# Fitting a nanobody to a tetratricopeptide repeat protein

Let me begin with a phenylalanine. It sat on a helix of our target, a tetratricopeptide repeat-containing protein from Alphaproteobacteria, and in the starting model a nanobody gathered aromatic rings of its own around it. Every structure and every effect on binding that follows came from computation, not experiment.

The target sequence: MRKAADILYLLSTYAIKGQFVEKALIYSQSGHHLFPQDTRLLETYVFSLLLNGNYEKAEEVLKSTDIRSQNLDFLRLRLSMILKKTTEEKTQLARMYLST

The starting nanobody: QVQLVESGGGLVQAGGSLRLSCAASGYSISFFNVGWYRQAPGKERELVAGISAAGGSTYYADSVKGRFTISRDNAKNTVYLQMNSLKPEDTAVYYCAATFFFLPFLDYWGQGTQVTVSS

This is the structural model for those sequences.
């Protein structure tokens, strides 16, 4: 069980490094659902949601957890700033974030 | 591909100033802790200045404190190093490096920019 959590975490983080943001979400979502107490997987899942523009789902996930960490606090702050923006601003942010 | 591209280096007289830029592509620079490193010939690479993703906290090596300022411009996806009161001992290749705030083993490095300070 711990080995599977580590594998899913590493797969998602290397997908993030390589800009395979859809795969990062698949691995981290599966990881979080299988290992809901693993803070690394929750952090990676929320970040992968942000990378994919799934801001409302990211907020839902953050509100549903009682896990606390400095990384989650950073993600909460960034998400709250994003959610105050208009739809057009949110779209531009997602495009700018993924531009290469 | 995620890339970090340094620019702004060059030859400058002692006492002068330069502003280095580290332009990022691929991801928002706001998700990174960013550090400026330098390596002089025959010396080990050293961390000169850093800026955190969270809160924008800064770090400076004692040898540059008060003379160098690191800053971030998220709209331009760029981190800057303002280098004032330059000394010949500041001569080095300057590199920027970016590490995801919560993924410390995922980092990116630029290719470097030469700074030469003449007396």
């Amino acid at each position: 069980m711990r080995k599977a959590a580590d594998i899913l975490y590493l797969l998602s983080t290397y997908a993030i490094k390589g800009q395979f943001v859809e795969k990062a979400l698949i691995y981290s979502q599966s990881g979080h659902h299988l290992f809901p107490q693993d803070t690394r997987l929750l952090e990676t899942y929320v970040f992968s949601l942000l990378l994919n523009g799934n801001y409302e789902k990211a907020e839902e996930v953050l509100k549903s957890t009682d896990i606390r960490s400095q990384n989650l606090d950073f993600l909460r702050l960034r998400l709250s700033m994003i959610l105050k923006k208009t739809t057009e601003e949110k779209t531009q942010l997602a495009r700018m974030y993924l531009s290469t | 591909q995620v890339q970090l591209v340094e620019s702004g280096g060059g030859l400058v007289q002692a006492g002068g100033s330069l502003r280095l830029s580290c332009a990022a592509s691929g991801y928002s620079i706001s998700f990174f802790n960013v550090g400026w490193y330098r390596q002089a010939p025959g010396k080990e690479r050293e961390l000169v200045a850093g800026i955190s993703a969270a809160g924008g906290s800064t770090y400076y090596a004692d040898s540059v404190k008060g003379r160098f300022t690191i800053s971030r411009d998220n709209a331009k996806n760029t981190v800057y190093l303002q280098m004032n009161s330059l000394k010949p001992e500041d001569t080095a290749v300057y590199y920027c490096a970016a590490t995801f705030f919560f993924l410390p083993f995922l980092d990116y490095w630029g290719q470097g920019t030469q700074v030469t300070v003449s007396s």

Numbering runs sequentially along each chain, with no antibody scheme. That phenylalanine was the target's F47, met by the binder's F31 from CDR1 and F100 and F102 from CDR3. Further along CDR3, the binder's L103, F105 and L106 lay against the target helix running from Y9 to K17. Each variant was made from the running best and compared with it.

## 1. S30W

Under S30W, predicted binding was about the same. The binder's S30, in CDR1, had hydrogen-bonded to the target's R78. Tryptophan made a backbone hydrogen bond to that arginine and spread across it and the target's M81, I82 and L93. Meanwhile, the binder's F105 lost the target's Y9 and L10, so gains and losses may have cancelled. The serine stayed.

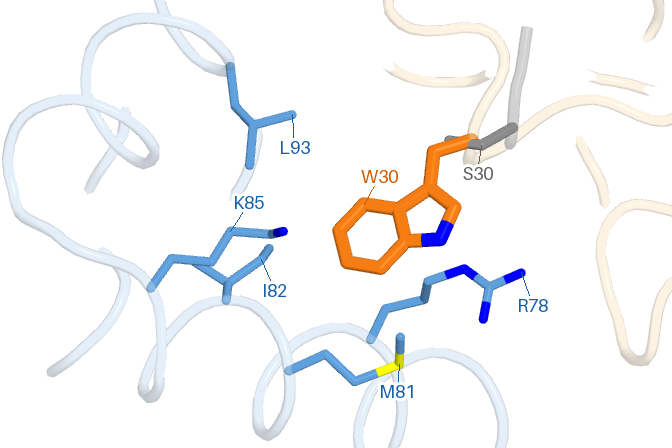
S30W, with the old side chain in gray, the new one in orange, and target residues including R78, M81, I82 and L93 in blue. Each close-up shows one of several predicted models, with close polar atoms joined by dashes; the text goes by what most predictions agree on, which may be fewer bonds.

## 2. F102H

For F102H against the running best, the predicted advantage went to the running best. In CDR3, F102 had touched the target's E43, T44, F47 and N71, and histidine kept only N71. The smaller, more polar ring presumably made a poorer partner for F47. The mutation was dropped.

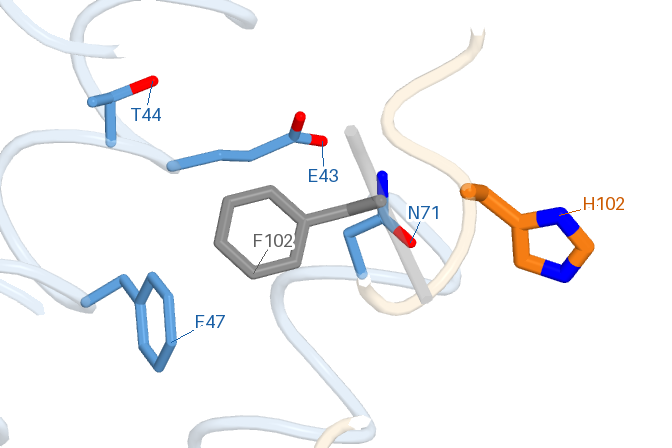
F102H beside the target's E43, T44, F47 and N71.

## 3. F101I

The F101I variant was assessed next, and its predicted binding was judged worse. The binder's F101, also in CDR3, had rested against the target's N71 and F74. With isoleucine, the complex could not be modelled reliably, so I have no new contacts to describe. A branched side chain may be a poor substitute for a flat ring here, and F101 remained.

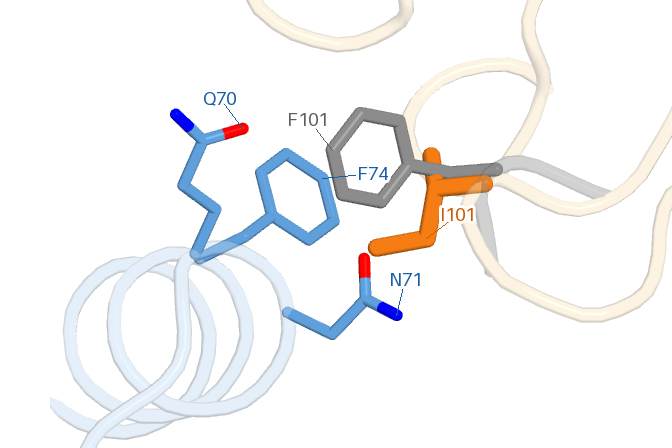
F101I near the target's Q70, N71 and F74.

## 4. F102A

Following F102A, predicted affinity decreased. Like histidine, alanine at this CDR3 position held on to the target's N71 but lost E43, T44 and F47. A methyl group probably could not span the surface that the ring had covered. Phenylalanine was kept.

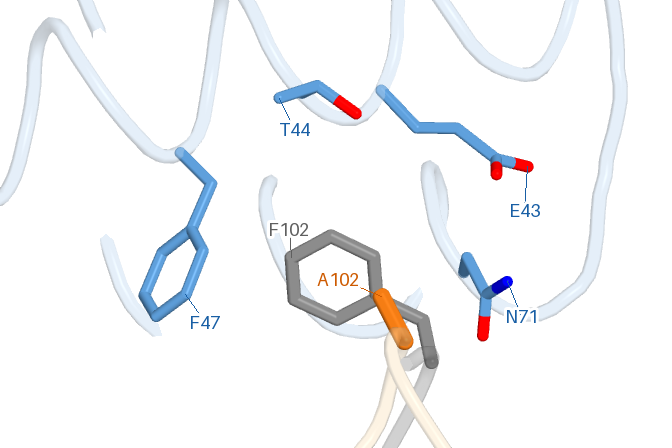
F102A with the target's E43, T44, F47 and N71.

## 5. G26P

G26P led to a predicted loss of affinity. At the start of CDR1, the backbone of G26 had hydrogen-bonded to the target's Q19 and to the backbone of its S99. Proline leaned on Q19 but made neither bond. Proline has no amide hydrogen and restricts the backbone, and either property could account for that. Glycine stayed.

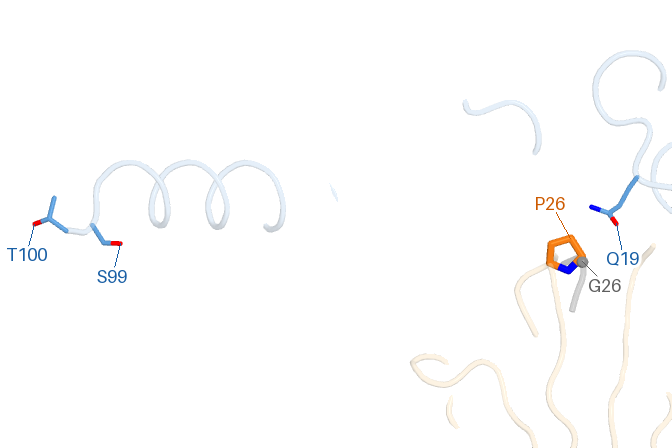
G26P near the target's Q19, S99 and T100.

## 6. A54V

When A54V was introduced, predicted binding improved. This CDR2 position touched the target's F74 both before and after, and valine's extra methyl groups plausibly covered that ring more fully. The gain came even though the binder's V2 eased away from the target's Q19, and its F102 from the target's E43 and N71. This variant became the running best.

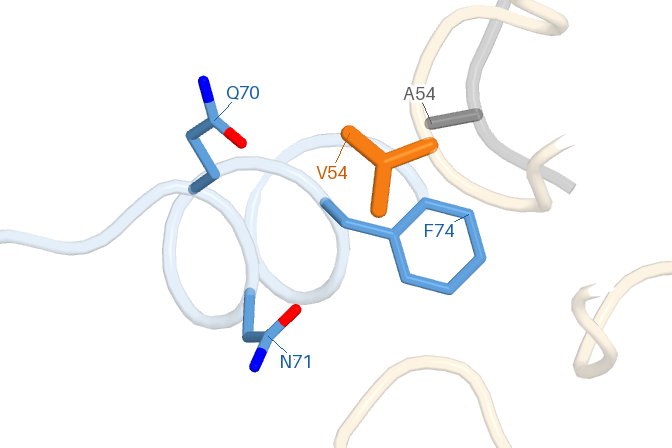
A54V beside the target's Q70, N71 and F74.

## 7. D107W

Under D107W, computed binding was better. In the running best, D107 of CDR3 had lain against the target's K17 and formed a salt bridge with it, whereas tryptophan only grazed the lysine. Elsewhere, the binder's V2 and F102 recovered the contacts they had just lost.

Why would giving up a salt bridge help? Exposed charge pairs often contribute little, because water competes for both partners, and the benefit may have come indirectly through the seating of the loop. W107 was carried forward.

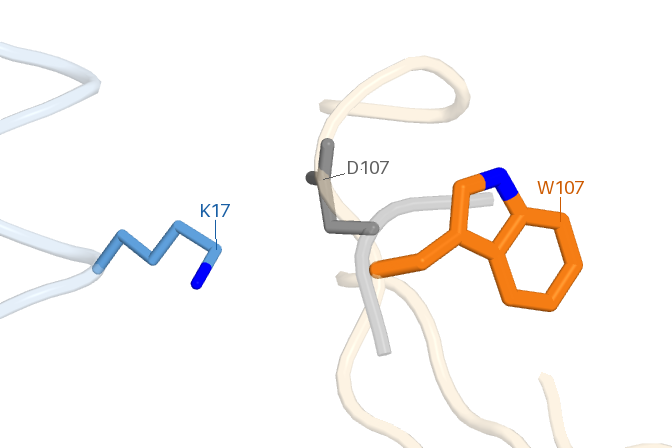
D107W and the target's K17.

## 8. F32L and S52R

Between the F32L, S52R variant and the running best, the predicted advantage went to the variant. Neither position 32 in CDR1 nor position 52 in CDR2 kept up any contact with the target, before or after. Around them, the binder's F31 traded the target's Y97 for L98, its F100 reached the target's K17, and its F102 let go of the target's E43.

These shifts do not clearly explain the gain, and I cannot credit either mutation alone. Both entered the running best.

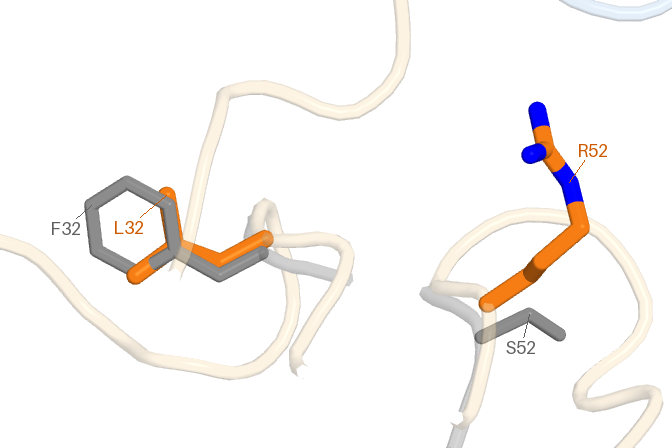
F32L and S52R, with no target residue near enough to be drawn.

## 9. F100Y

The F100Y variant was judged far worse in predicted binding. In CDR3, F100 had lain against the target's I16, K17 and F47. Tyrosine kept I16 and F47 but lost K17, while the binder's F31 slipped back from the target's L98 to Y97. That seems a small rearrangement for so large a drop. Perhaps the hydroxyl was costly to bury in these largely nonpolar surroundings. The mutation was discarded.

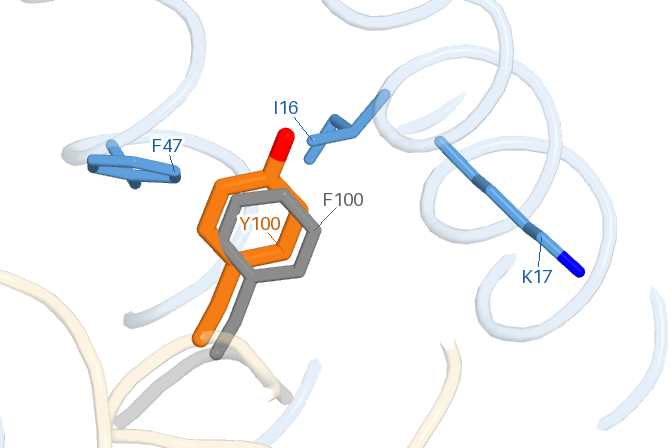
F100Y among the target's I16, K17 and F47.

## 10. F101Y

Following F101Y, expected affinity fell sharply. By now, the binder's F101 was nestled among the target's F47, N71, F74 and L75. With tyrosine, no dependable arrangement of the complex emerged. Taken with the isoleucine result, this suggested a snug site that suited an unsubstituted ring, so F101 stayed.

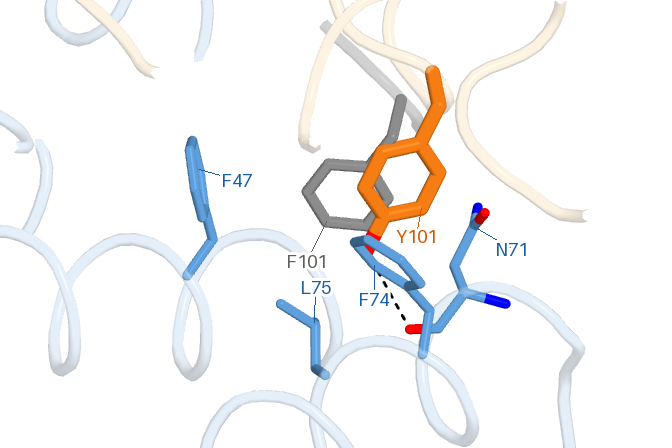
F101Y with the target's F47, N71, F74 and L75.

## 11. V54F and W107E

V54F together with W107E gave a large predicted loss of affinity. In CDR2, the new phenylalanine kept valine's contact with the target's F74 and added R78. In CDR3, glutamate merely brushed the target's K17, as tryptophan had. CDR1 lost ground: the binder's Y27 left the target's Y97, its S30 lost the hydrogen bond to the target's R78, and its F31 left the target's F74.

The larger ring may have crowded CDR1, but the glutamate could also have been responsible. Neither mutation was kept.

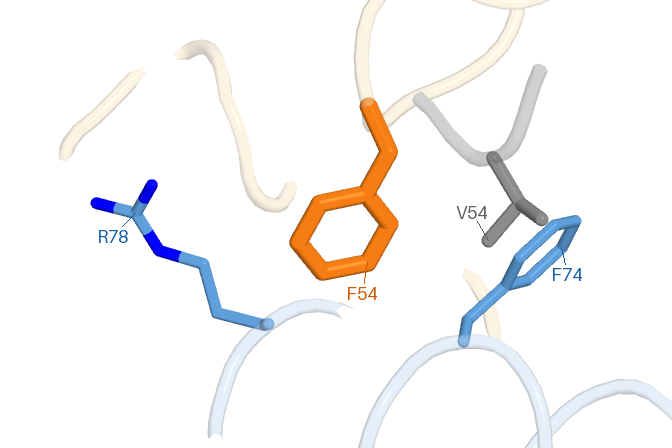
V54F near the target's F74 and R78, with the old binder laid onto the new pose.

## 12. S28L and L106N

When S28L and L106N were introduced, predicted binding was greatly weakened. In CDR1, S28 had only skimmed the target's loop from Y97 to T100, and leucine settled against the target's M96 and Y97. In CDR3, L106 had covered the target's T13, Y14 and K17, and asparagine made no lasting contact. The binder's F31 also lost the target's L98.

Losing leucine's nonpolar surface at 106 is a plausible cause, though neither mutation was tested alone. The running best was unchanged.

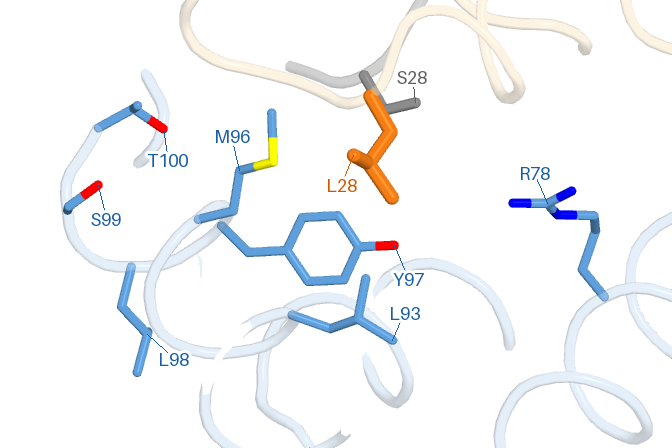
S28L beside target residues including M96, Y97, L98, S99 and T100.

## 13. V54E and F101Y

Under V54E and F101Y, modelled binding was far worse. The binder's V54 and F101 had both touched the target's F74, and this variant could not be placed on the target with any certainty. A charge beside that ring might be unwelcome, but F101Y alone had already caused a large drop, so we learned little about the glutamate. Both were set aside.

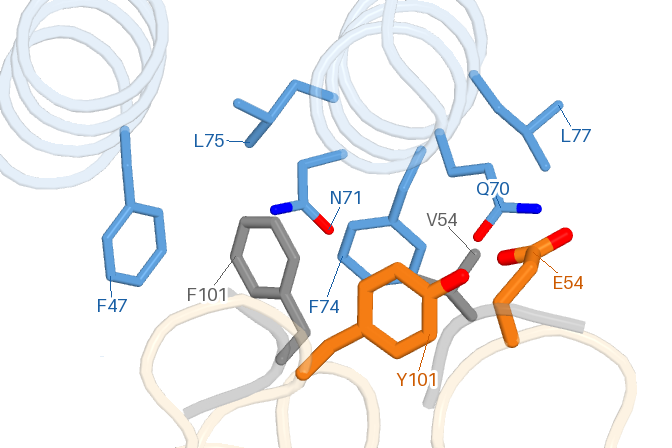
F101Y and V54E near target residues including F47, N71, F74 and L75.

## 14. F102L

For F102L against the running best, the prediction strongly favored the running best. The binder's F102 had been touching the target's T44, F47 and N71. Leucine kept F47, exchanged the others for E43, and made a backbone hydrogen bond to the target's Y9. The binder's L103 gained the target's I16, but its Y27, F31 and F100 lost the target's Y97, L98 and K17, respectively.

Together with histidine and alanine, this suggested that the position needed both the nonpolar character and the broad, flat shape of phenylalanine. F102 stayed.

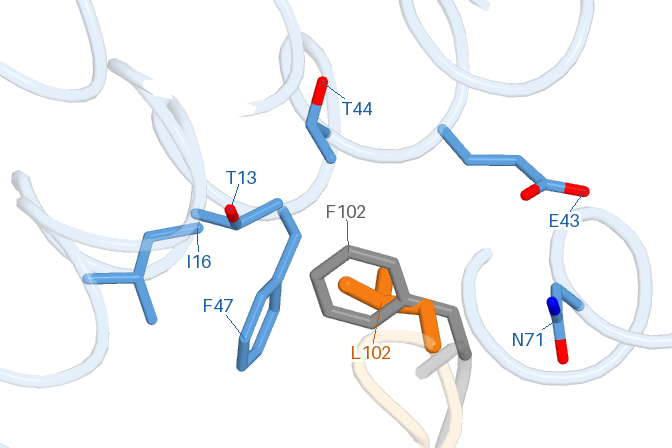
F102L with target residues including E43, T44, F47 and N71.

## 15. F100N

The F100N variant's computed binding was judged far worse. Asparagine replaced the CDR3 ring that had spanned the target's I16, K17 and F47, and the model no longer settled on a trustworthy complex. As with tyrosine, a polar group seemed ill suited here, and this time the ring was gone too. F100 was retained.

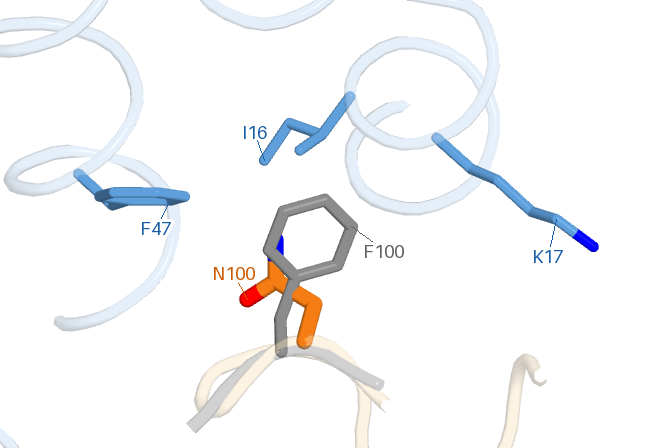
F100N near the target's I16, K17 and F47, with the variant laid onto the earlier design's pose.

## 16. F31A

Following F31A, predicted affinity decreased steeply. From CDR1, F31 had reached the target's F47, F74, R78 and L98. The alanine variant gave no reliable binding geometry, probably because removing the ring left a gap in the aromatic cluster. The mutation was not kept.

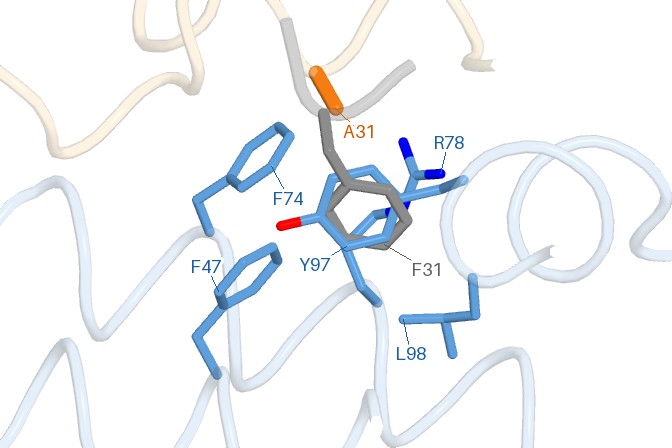
F31A with the target's F47, F74, R78, Y97 and L98.

## What the target wants from a binder

The best design overall came from variant 8 and carried F32L, S52R, A54V and D107W. It was predicted to bind far better than the starting nanobody, with a confidently modelled interface.

Its sequence: QVQLVESGGGLVQAGGSLRLSCAASGYSISFLNVGWYRQAPGKERELVAGIRAVGGSTYYADSVKGRFTISRDNAKNTVYLQMNSLKPEDTAVYYCAATFFFLPFLWYWGQGTQVTVSS

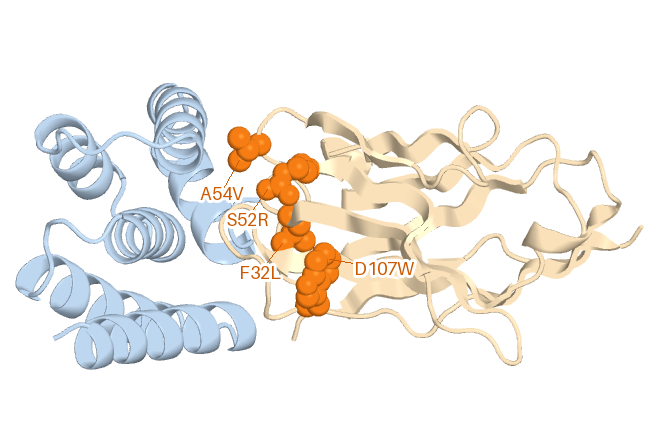
The whole final complex, with the target in pale blue, the binder in pale orange, and side chains that differ from the start as orange spheres.

So what should you take home? Above all, the predictions favored phenylalanines at binder positions 31, 100, 101 and 102, gathered around the target's F47 and extending to its I16, N71 and F74. Every replacement tried there lowered predicted binding, whether it was smaller, aliphatic, more polar or just one hydroxyl larger.

At the edges, they favored valine over alanine at binder position 54, against the target's F74, and glycine over proline at 26, where the backbone bonded to the target's Q19. Leucine at binder position 106 looked worth keeping, although that evidence came from a double mutation. The binder's Y27 and Y108 hydrogen-bonded to the target's backbone at I16 and K17, respectively, but were never varied.

The predictions gave no reason to chase extra contacts at binder position 30 or to protect the salt bridge at 107, where tryptophan did better than aspartate. They favored leaving the aromatic core intact, avoiding new polar groups within it, and seeking gains around it, including at positions that hardly touched the target.